The chemical problem at this site was to cover an exposed hydrophobic surface while accommodating the charges around it. The target, a SIS domain-containing protein from Candidatus Koribacter versatilis, offered nonpolar side chains on neighbouring helices, bordered by acidic and basic groups that are costly to strip of water without a partner. All structures and outcomes described here came from computational prediction, and real binding may differ.

Target sequence: MCQAIGRKLDSTRKETVMATAVYFNPVRTQFDWHRRIVDSLGLHFVATASVTETLHFMEEKFVSLVLLSNSGGYGLEDAAFPIKARHTDTKVVVLASNQAPDRLPDHVDAWICVADHEDIVRERLRAFAGSEVAVS

Starting binder, a minibinder of 81 residues: NNLTPKELLPDLKARLEAAKKKDLEGLFQIVDIFVEANKTLRQLEDPELKRRYAEFSEELKRAVVEAVRRDEERRRRAGRQ

Co-folded model of the target and the binder:
Amino acid sequence: MCQAIGRKLDSTRKETVMATAVYFNPVRTQFDWHRRIVDSLGLHFVATASVTETLHFMEEKFVSLVLLSNSGGYGLEDAAFPIKARHTDTKVVVLASNQAPDRLPDHVDAWICVADHEDIVRERLRAFAGSEVAVS
Amino acid sequence: NNLTPKELLPDLKARLEAAKKKDLEGLFQIVDIFVEANKTLRQLEDPELKRRYAEFSEELKRAVVEAVRRDEERRRRAGRQ
Repeated sequence: MCQAIGRKLDSTRKETVMATAVYFNPVRTQFDWHRRIVDSLGLHFVATASVTETLHFMEEKFVSLVLLSNSGGYGLEDAAFPIKARHTDTKVVVLASNQAPDRLPDHVDAWICVADHEDIVRERLRAFAGSEVAVS
Repeated sequence: NNLTPKELLPDLKARLEAAKKKDLEGLFQIVDIFVEANKTLRQLEDPELKRRYAEFSEELKRAVVEAVRRDEERRRRAGRQ
């Protein structure tokens, strides 16, 4: 049934809206490593298995980052397109064990090879997870 | 279901015609089916079928963009955003 109202948050702590990173993983491979990296960036981690599920989450949560699993051979640009069409400011990043192609798929902002050292992967993700570009 | 990408395409087109006048939910479901079908299509050596799927993809994208625009306008009027 309905849950009780949770308006009794500790007022001495700031009301930080924790941004969510969605990990799109349609073939449901293991993601413990991915969760750990995302958690270390201060983002709330959610895994989804369909574009519909992803878009439903994005309607209810502040999602700043969508991570696309490169497992399963689906068209990355086909998954990225509706996300970008609905949420133009959300970053879409591919996480893959192979190196980036010469040309990124359409609607993909970055490609990160997860075979790199964990610290490198984390720093590359940090650039997309909460950076504001300083306007010149 | 168990349809090949070639057998599935007419069904996808029929679904798109039905959904593009309604709402985003039907279009999102078509995207899911399309994404799944592409896994098989990308492994086929059938350039004509790939061309037909590319045409469908463009039609689907136009429908999604229009439906998103309508939904955003509706939400703005309702005060949600």

The binder's second and third helices lay across target V51, T52, L55, F81 and P82, with target D78 on one flank and E59 and R86 on the other. Each round made two changes to the running best binder and was judged against it. Changes were carried forward only where stated.

## Round 1

K39E reversed a charge lying against target G72, G73 and Y74, and K61W replaced a lysine resting on target F81. Predicted affinity fell steeply. The variant could not be placed with confidence, leaving it unclear whether the new charge or the bulky ring was responsible.

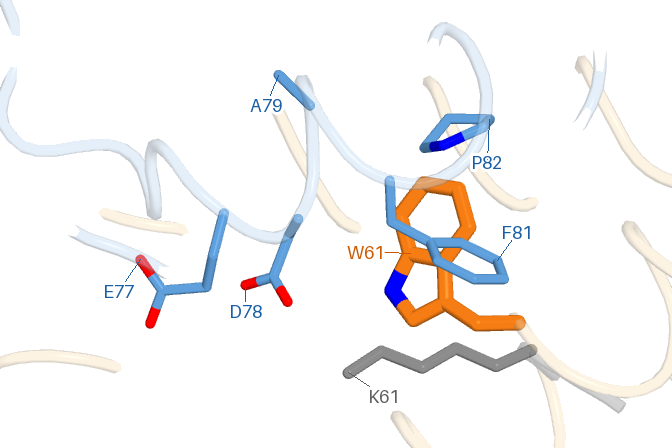
K61W, laid onto the earlier pose near target F81 and P82, with the old side chain gray, the new one orange and target residues blue. Only one of the repeated predictions is pictured each time, with dashes for its possible hydrogen bonds; the text goes by what most predictions agree on, which may be fewer bonds.

## Round 2

V35K put a charge where valine had touched target Y74 and D78, while N38H replaced a hydrogen-bond partner of D78. Predicted binding was greatly reduced, and no reliable pose emerged. Both side chains were larger and may have crowded this flank.

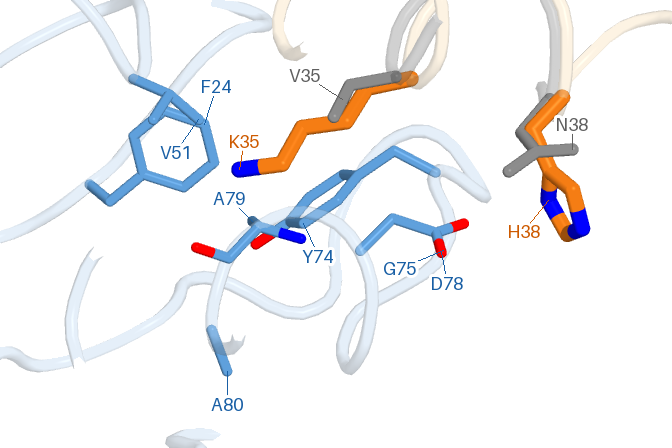
V35K and N38H, laid onto the earlier pose near target V51, Y74 and D78.

## Round 3

N38L removed the amide bonded to target D78, and R42H shortened a residue bonded to the backbone of target G73 and Y74. Predicted binding was essentially unchanged. Binder L38 leaned on D78 and H42 kept the bond to G73, so the lost hydrogen bonds were perhaps of little value or offset by packing.

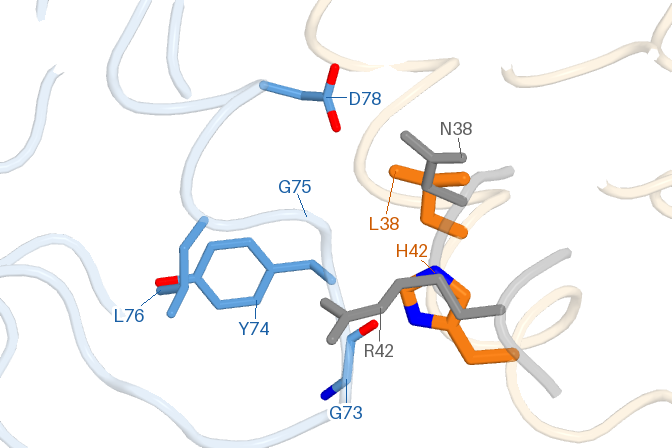
N38L and R42H beside target G73, Y74 and D78.

## Round 4

F28I replaced a ring lying on target T52 and L55. D32E lengthened an acid that hydrogen-bonded to the target's T52 side chain and the backbone of V51 and T52. Predicted affinity fell. Binder I28 reached target V51, L55 and P82, while E32 held T52 but lost the V51 bond. Contacts with target H56 and Y74 also lapsed, suggesting a poorer overall fit.

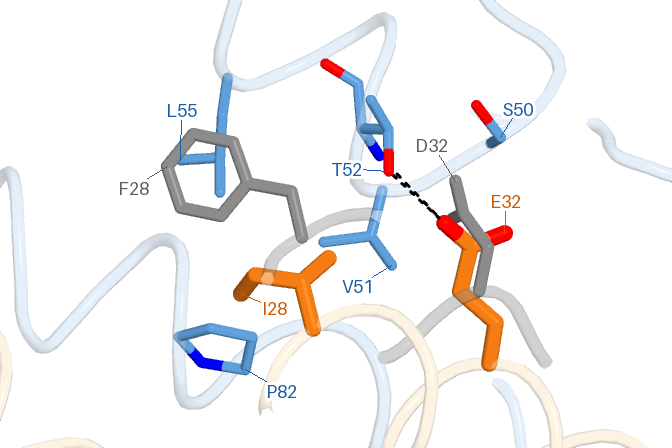
D32E and F28I with target V51, T52, L55 and P82.

## Round 5

L24F enlarged a residue that grazed target R86, and R42I removed the arginine bonded to the backbone of target G73 and Y74. The pair reduced predicted binding. Binder F24 lay against R86, but I42 scarcely reached G73. Unlike histidine, isoleucine has no side-chain donor, which may have mattered beside exposed backbone.

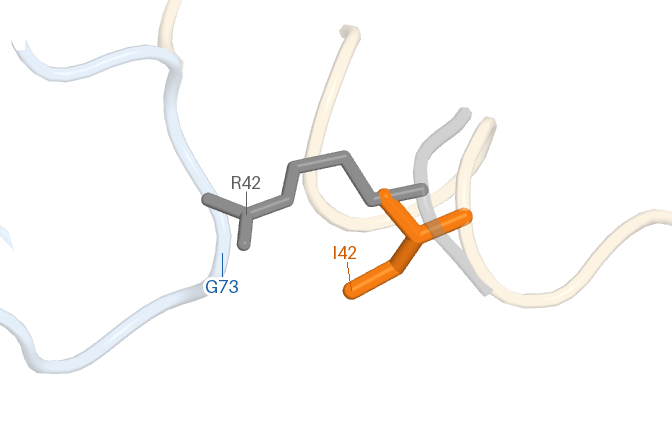
R42I near target G73, with the old binder laid onto the new pose.

## Round 6

L24F was tried again, now with E72N; both original residues had only brushed target R86. Predicted affinity dropped. Binder F24 again met R86, while N72 stayed marginal. The repeated loss cast suspicion on the phenylalanine, though it was never tested alone.

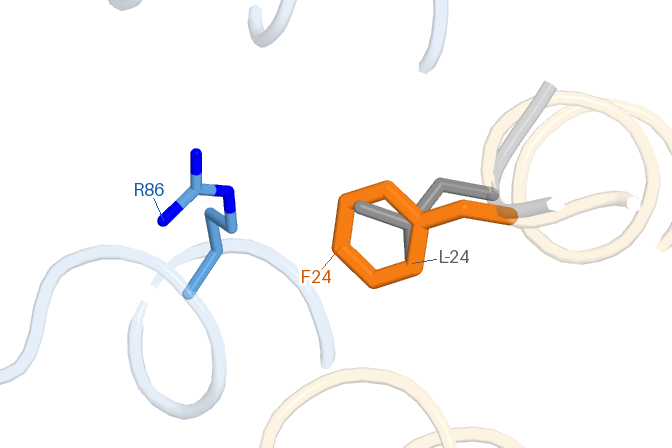
L24F beside target R86.

## Round 7

V65T added a hydroxyl to a residue touching target F81, and D71E lengthened the acid in a salt bridge with target R86. Predicted binding was reduced. Both new side chains almost lost their partners. Threonine probably suited the ring less well, and glutamate, despite keeping the charge, may have misplaced it.

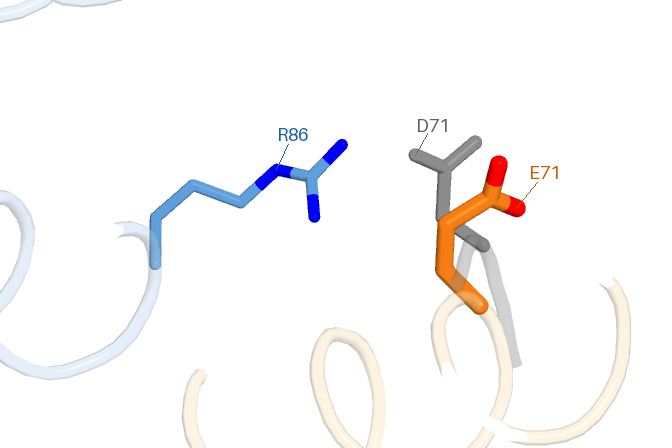
D71E beside target R86.

## Round 8

S57R lengthened a serine that had hardly reached target D78, and R70K altered a residue without lasting target contact. Predicted affinity rose, and both changes entered the running best. Binder R57 lay against D78 and formed a salt bridge, while K70 stayed out of contact. The new ion pair was the likelier cause, as arginine could span a gap that serine could not.

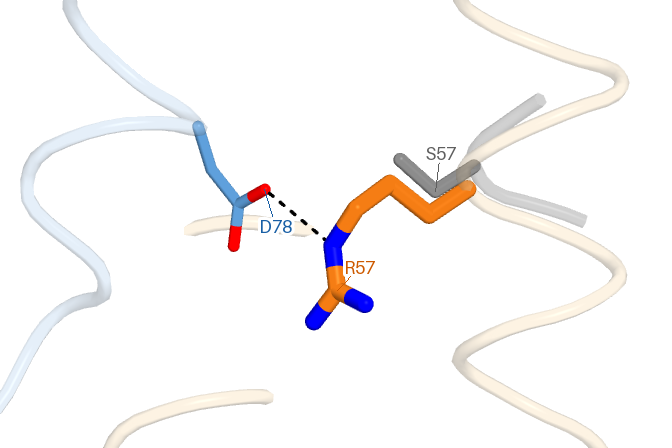
S57R beside target D78.

## Round 9

E25R reversed the charge of a hydrogen-bond partner of target H56, and D32H replaced the acid bonded to target V51 and T52. A large fall in predicted affinity followed. Binder R25 only skimmed target H56 and E60, and H32 touched T52 without hydrogen bonding. Binder R75 also lost its salt bridge to target E59, suggesting that the disturbance had spread.

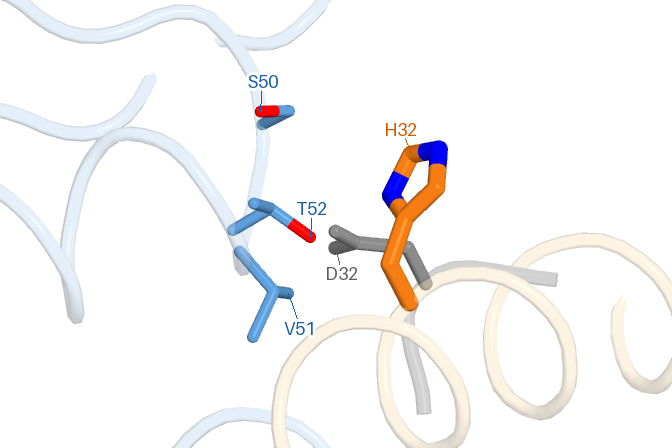
D32H with target S50, V51 and T52.

## Round 10

L24M altered the residue grazing target R86, and D32N neutralized the acid bonded to target V51 and T52. Predicted binding was sharply reduced. Binder M24 rested on R86, while N32 kept the V51 backbone bond but neither bond to T52. Asparagine nearly matches aspartate in shape, so this helix end may have needed a charged group with two accepting oxygens.

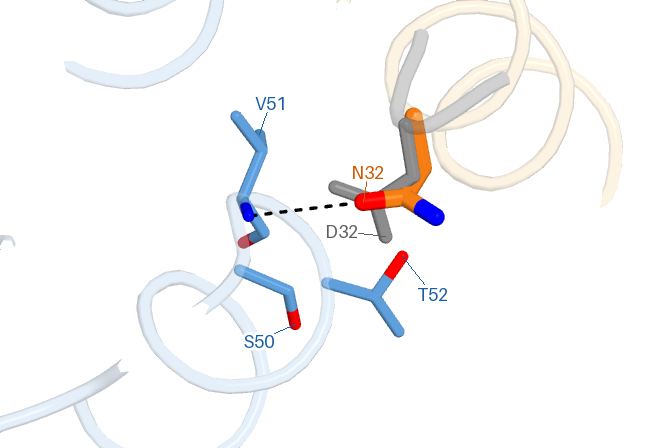
D32N with target S50, V51 and T52.

## Round 11

D32V removed the carboxylate bonded to target V51 and T52. E72K reversed an acid that, in the running best, now formed a salt bridge with target R86. Predicted affinity fell a long way. Binder V32 barely met T52, K72 just reached target A85 and T88, and binder D71 lost its own bridge to R86. Losing polar pairs in two places plausibly explained the drop.

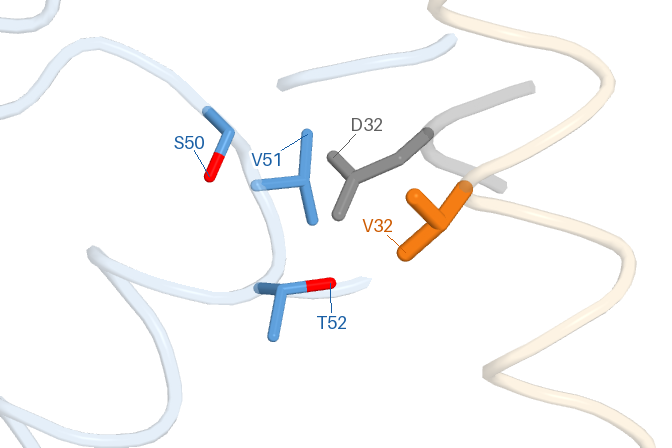
D32V with target S50, V51 and T52.

## Round 12

L24E placed an acid at the position grazing target R86, and E72R replaced the glutamate paired with that same arginine. Predicted binding was greatly improved, and both changes joined the running best.

Binder E24 made no lasting contact, while R72 hydrogen-bonded to the backbone of R86 despite the nearby like charge. The pose shifted, bringing binder F28 onto target H56, V31 onto target L55 and F34 onto target F81. Binder E25 lost its bond to H56, and D32 its bond to the V51 backbone. Better nonpolar packing may have outweighed those losses, but neither change could be credited alone.

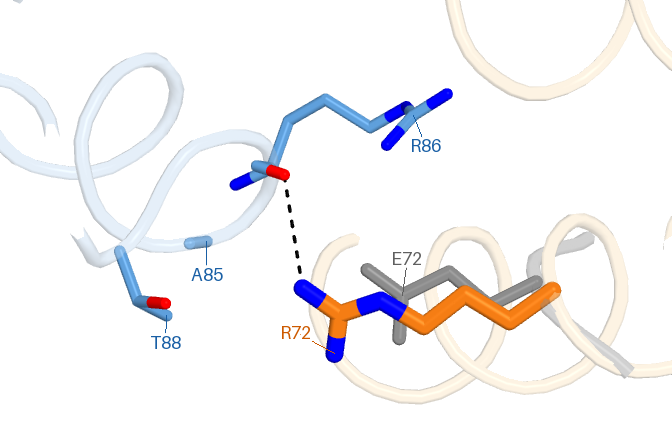
E72R with target A85, R86 and T88.

## Round 13

K39M changed a lysine that by now had no steady contact, and R57L removed the arginine paired with target D78. Predicted affinity declined. Binder M39 brushed target G73 and L57 had no regular partner, consistent with the salt bridge having been useful.

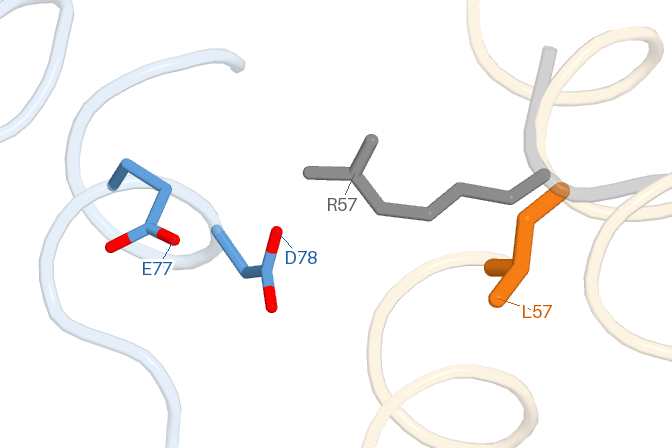
R57L near target E77 and D78.

## Round 14

L27W enlarged a residue just touching target R86, and V64K replaced a valine seated on target F81 and P82. Predicted binding was much reduced, with no dependable pose. A charge pressed onto those nonpolar rings was a plausible cause, as was crowding by tryptophan.

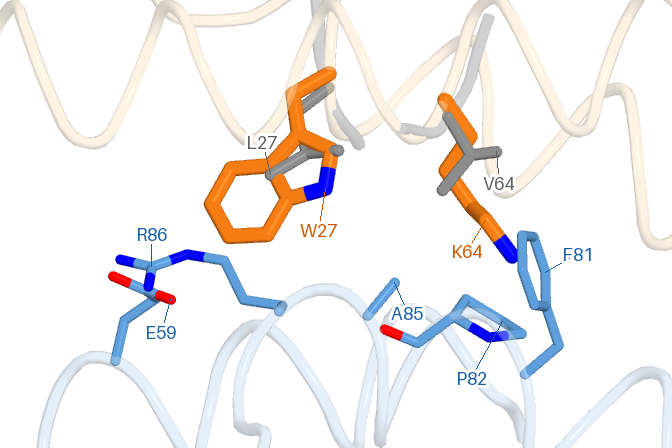
V64K and L27W, laid onto the earlier pose near target F81, P82 and R86.

## Round 15

D11E lengthened a first-helix residue without steady target contact, and V64H again replaced the valine on target F81 and P82. The result was lower predicted affinity. Binder E11 stayed out of contact. Binder H64 touched both rings and bonded to the P82 backbone, but binder V68 left target A85. The larger, more polar side chain may have unseated the third helix.

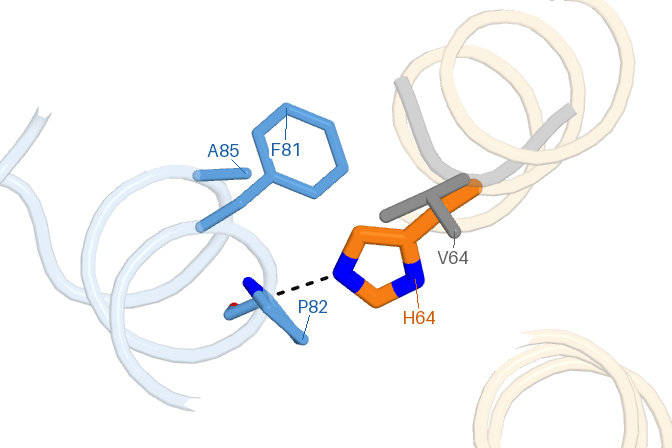
V64H with target F81, P82 and A85.

## Round 16

F28T removed a ring now spread over target L55, H56 and E59, and R57F replaced the partner of target D78. Predicted affinity fell heavily. Binder T28 only grazed target T52, F57 found no steady contact, and the pose moved. Binder R42 took up a salt bridge with D78, which apparently could not make up for the losses.

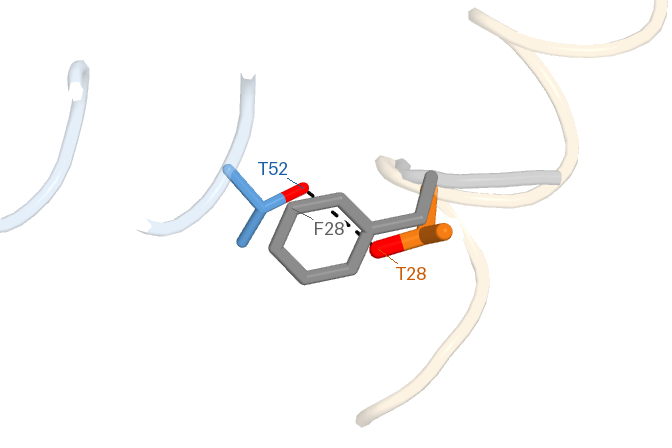
F28T near target T52, with the old binder laid onto the new pose.

## Round 17

V31L enlarged a valine nestled among target V51, L55 and P82, and K39R changed the lysine lacking regular contact. Predicted binding was greatly reduced. Binder L31 kept L55 and P82 but lost V51, while R39 remained unengaged. The hollow may have required valine's compact shape, though the contacts hardly explained so large an effect.

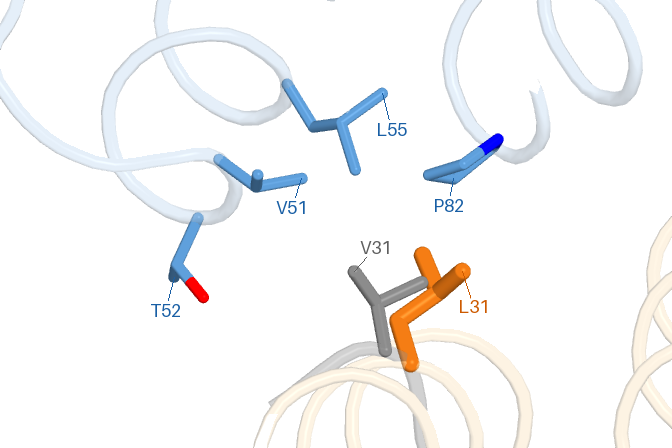
V31L with target V51, T52, L55 and P82.

## Round 18

R42A truncated a side chain lying on target Y74 and G75, and R57Y replaced the arginine paired with target D78. Predicted affinity dropped sharply. Binder A42 lost touch with the loop, while Y57 hydrogen-bonded to D78. A neutral hydroxyl was probably a weak substitute for the ion pair, although the lost loop contact could also have contributed.

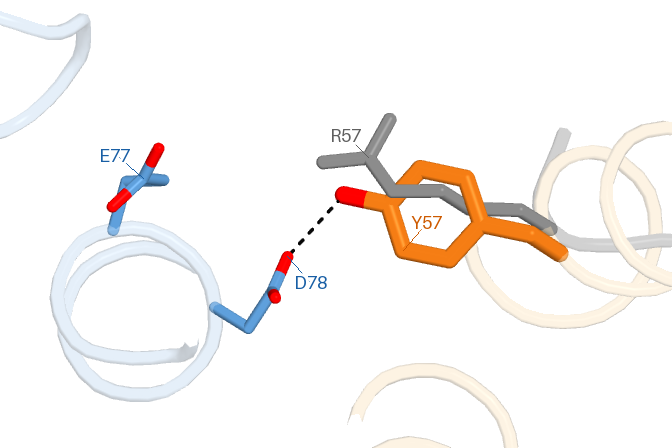
R57Y with target E77 and D78.

## Round 19

F34D replaced a ring covering target D78, F81 and P82, and R75G removed the arginine that paired with target E59 close to R86. Predicted binding was severely reduced. Binder D34 merely brushed the like-charged D78, and G75 had no lasting contact. Lost packing, charge repulsion and glycine's weak helix preference could all have played a part.

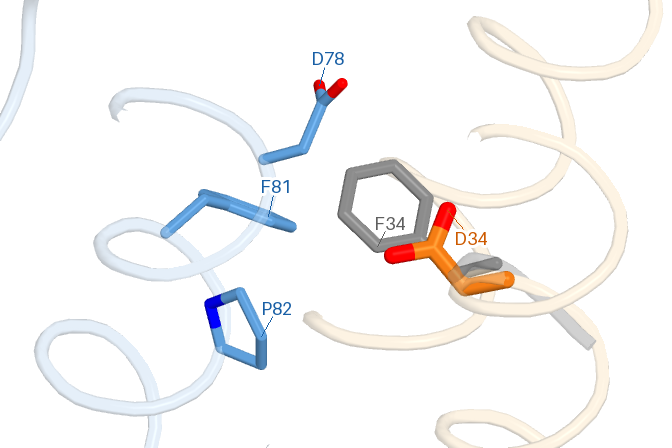
F34D with target D78, F81 and P82.

## What the target asked of a binder

The overall best design came from round 12 and carried L24E, S57R, R70K and E72R. Its modelled interface was confident, and its predicted binding was greatly improved over the start.

Final binder: NNLTPKELLPDLKARLEAAKKKDEEGLFQIVDIFVEANKTLRQLEDPELKRRYAEFREELKRAVVEAVRKDRERRRRAGRQ

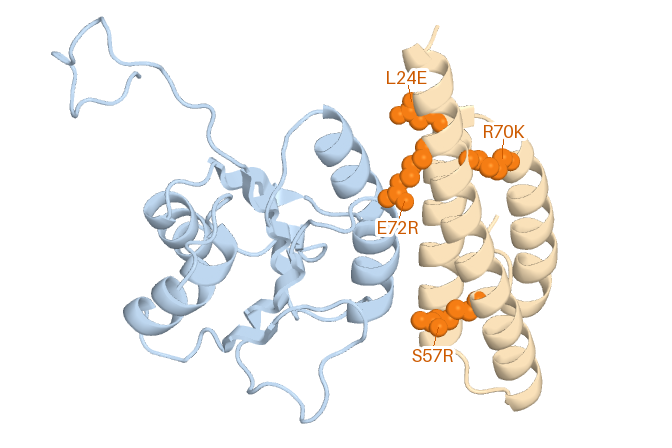
The final complex, with the target pale blue, the binder pale orange and side chains that differ from the start as orange spheres.

The predictions favored a closely fitted nonpolar centre. Binder F28 covered target L55 and H56, and F34 covered target F81 and P82. Compact valines at binder positions 31, 35, 64, 65 and 68 filled in against target V51, L55, F81, P82 and A85.

Around that centre, they favored polar groups of the right reach: binder D32 at target T52, R57 at target D78, D71 at target R86 and R75 at target E59. Binder R42 lay along the target's Y74 loop, where histidine had been tolerated alongside N38L. Binder R72, bonded to the R86 backbone, was favored in combination with E24.

The predictions argued against replacing binder D32 even with a close relative, exchanging R57 for an uncharged residue, shrinking the two phenylalanines, or putting larger or polar side chains in place of the central valines. Because changes always came in pairs, these preferences were firmest at positions 32 and 57, where several variants agreed.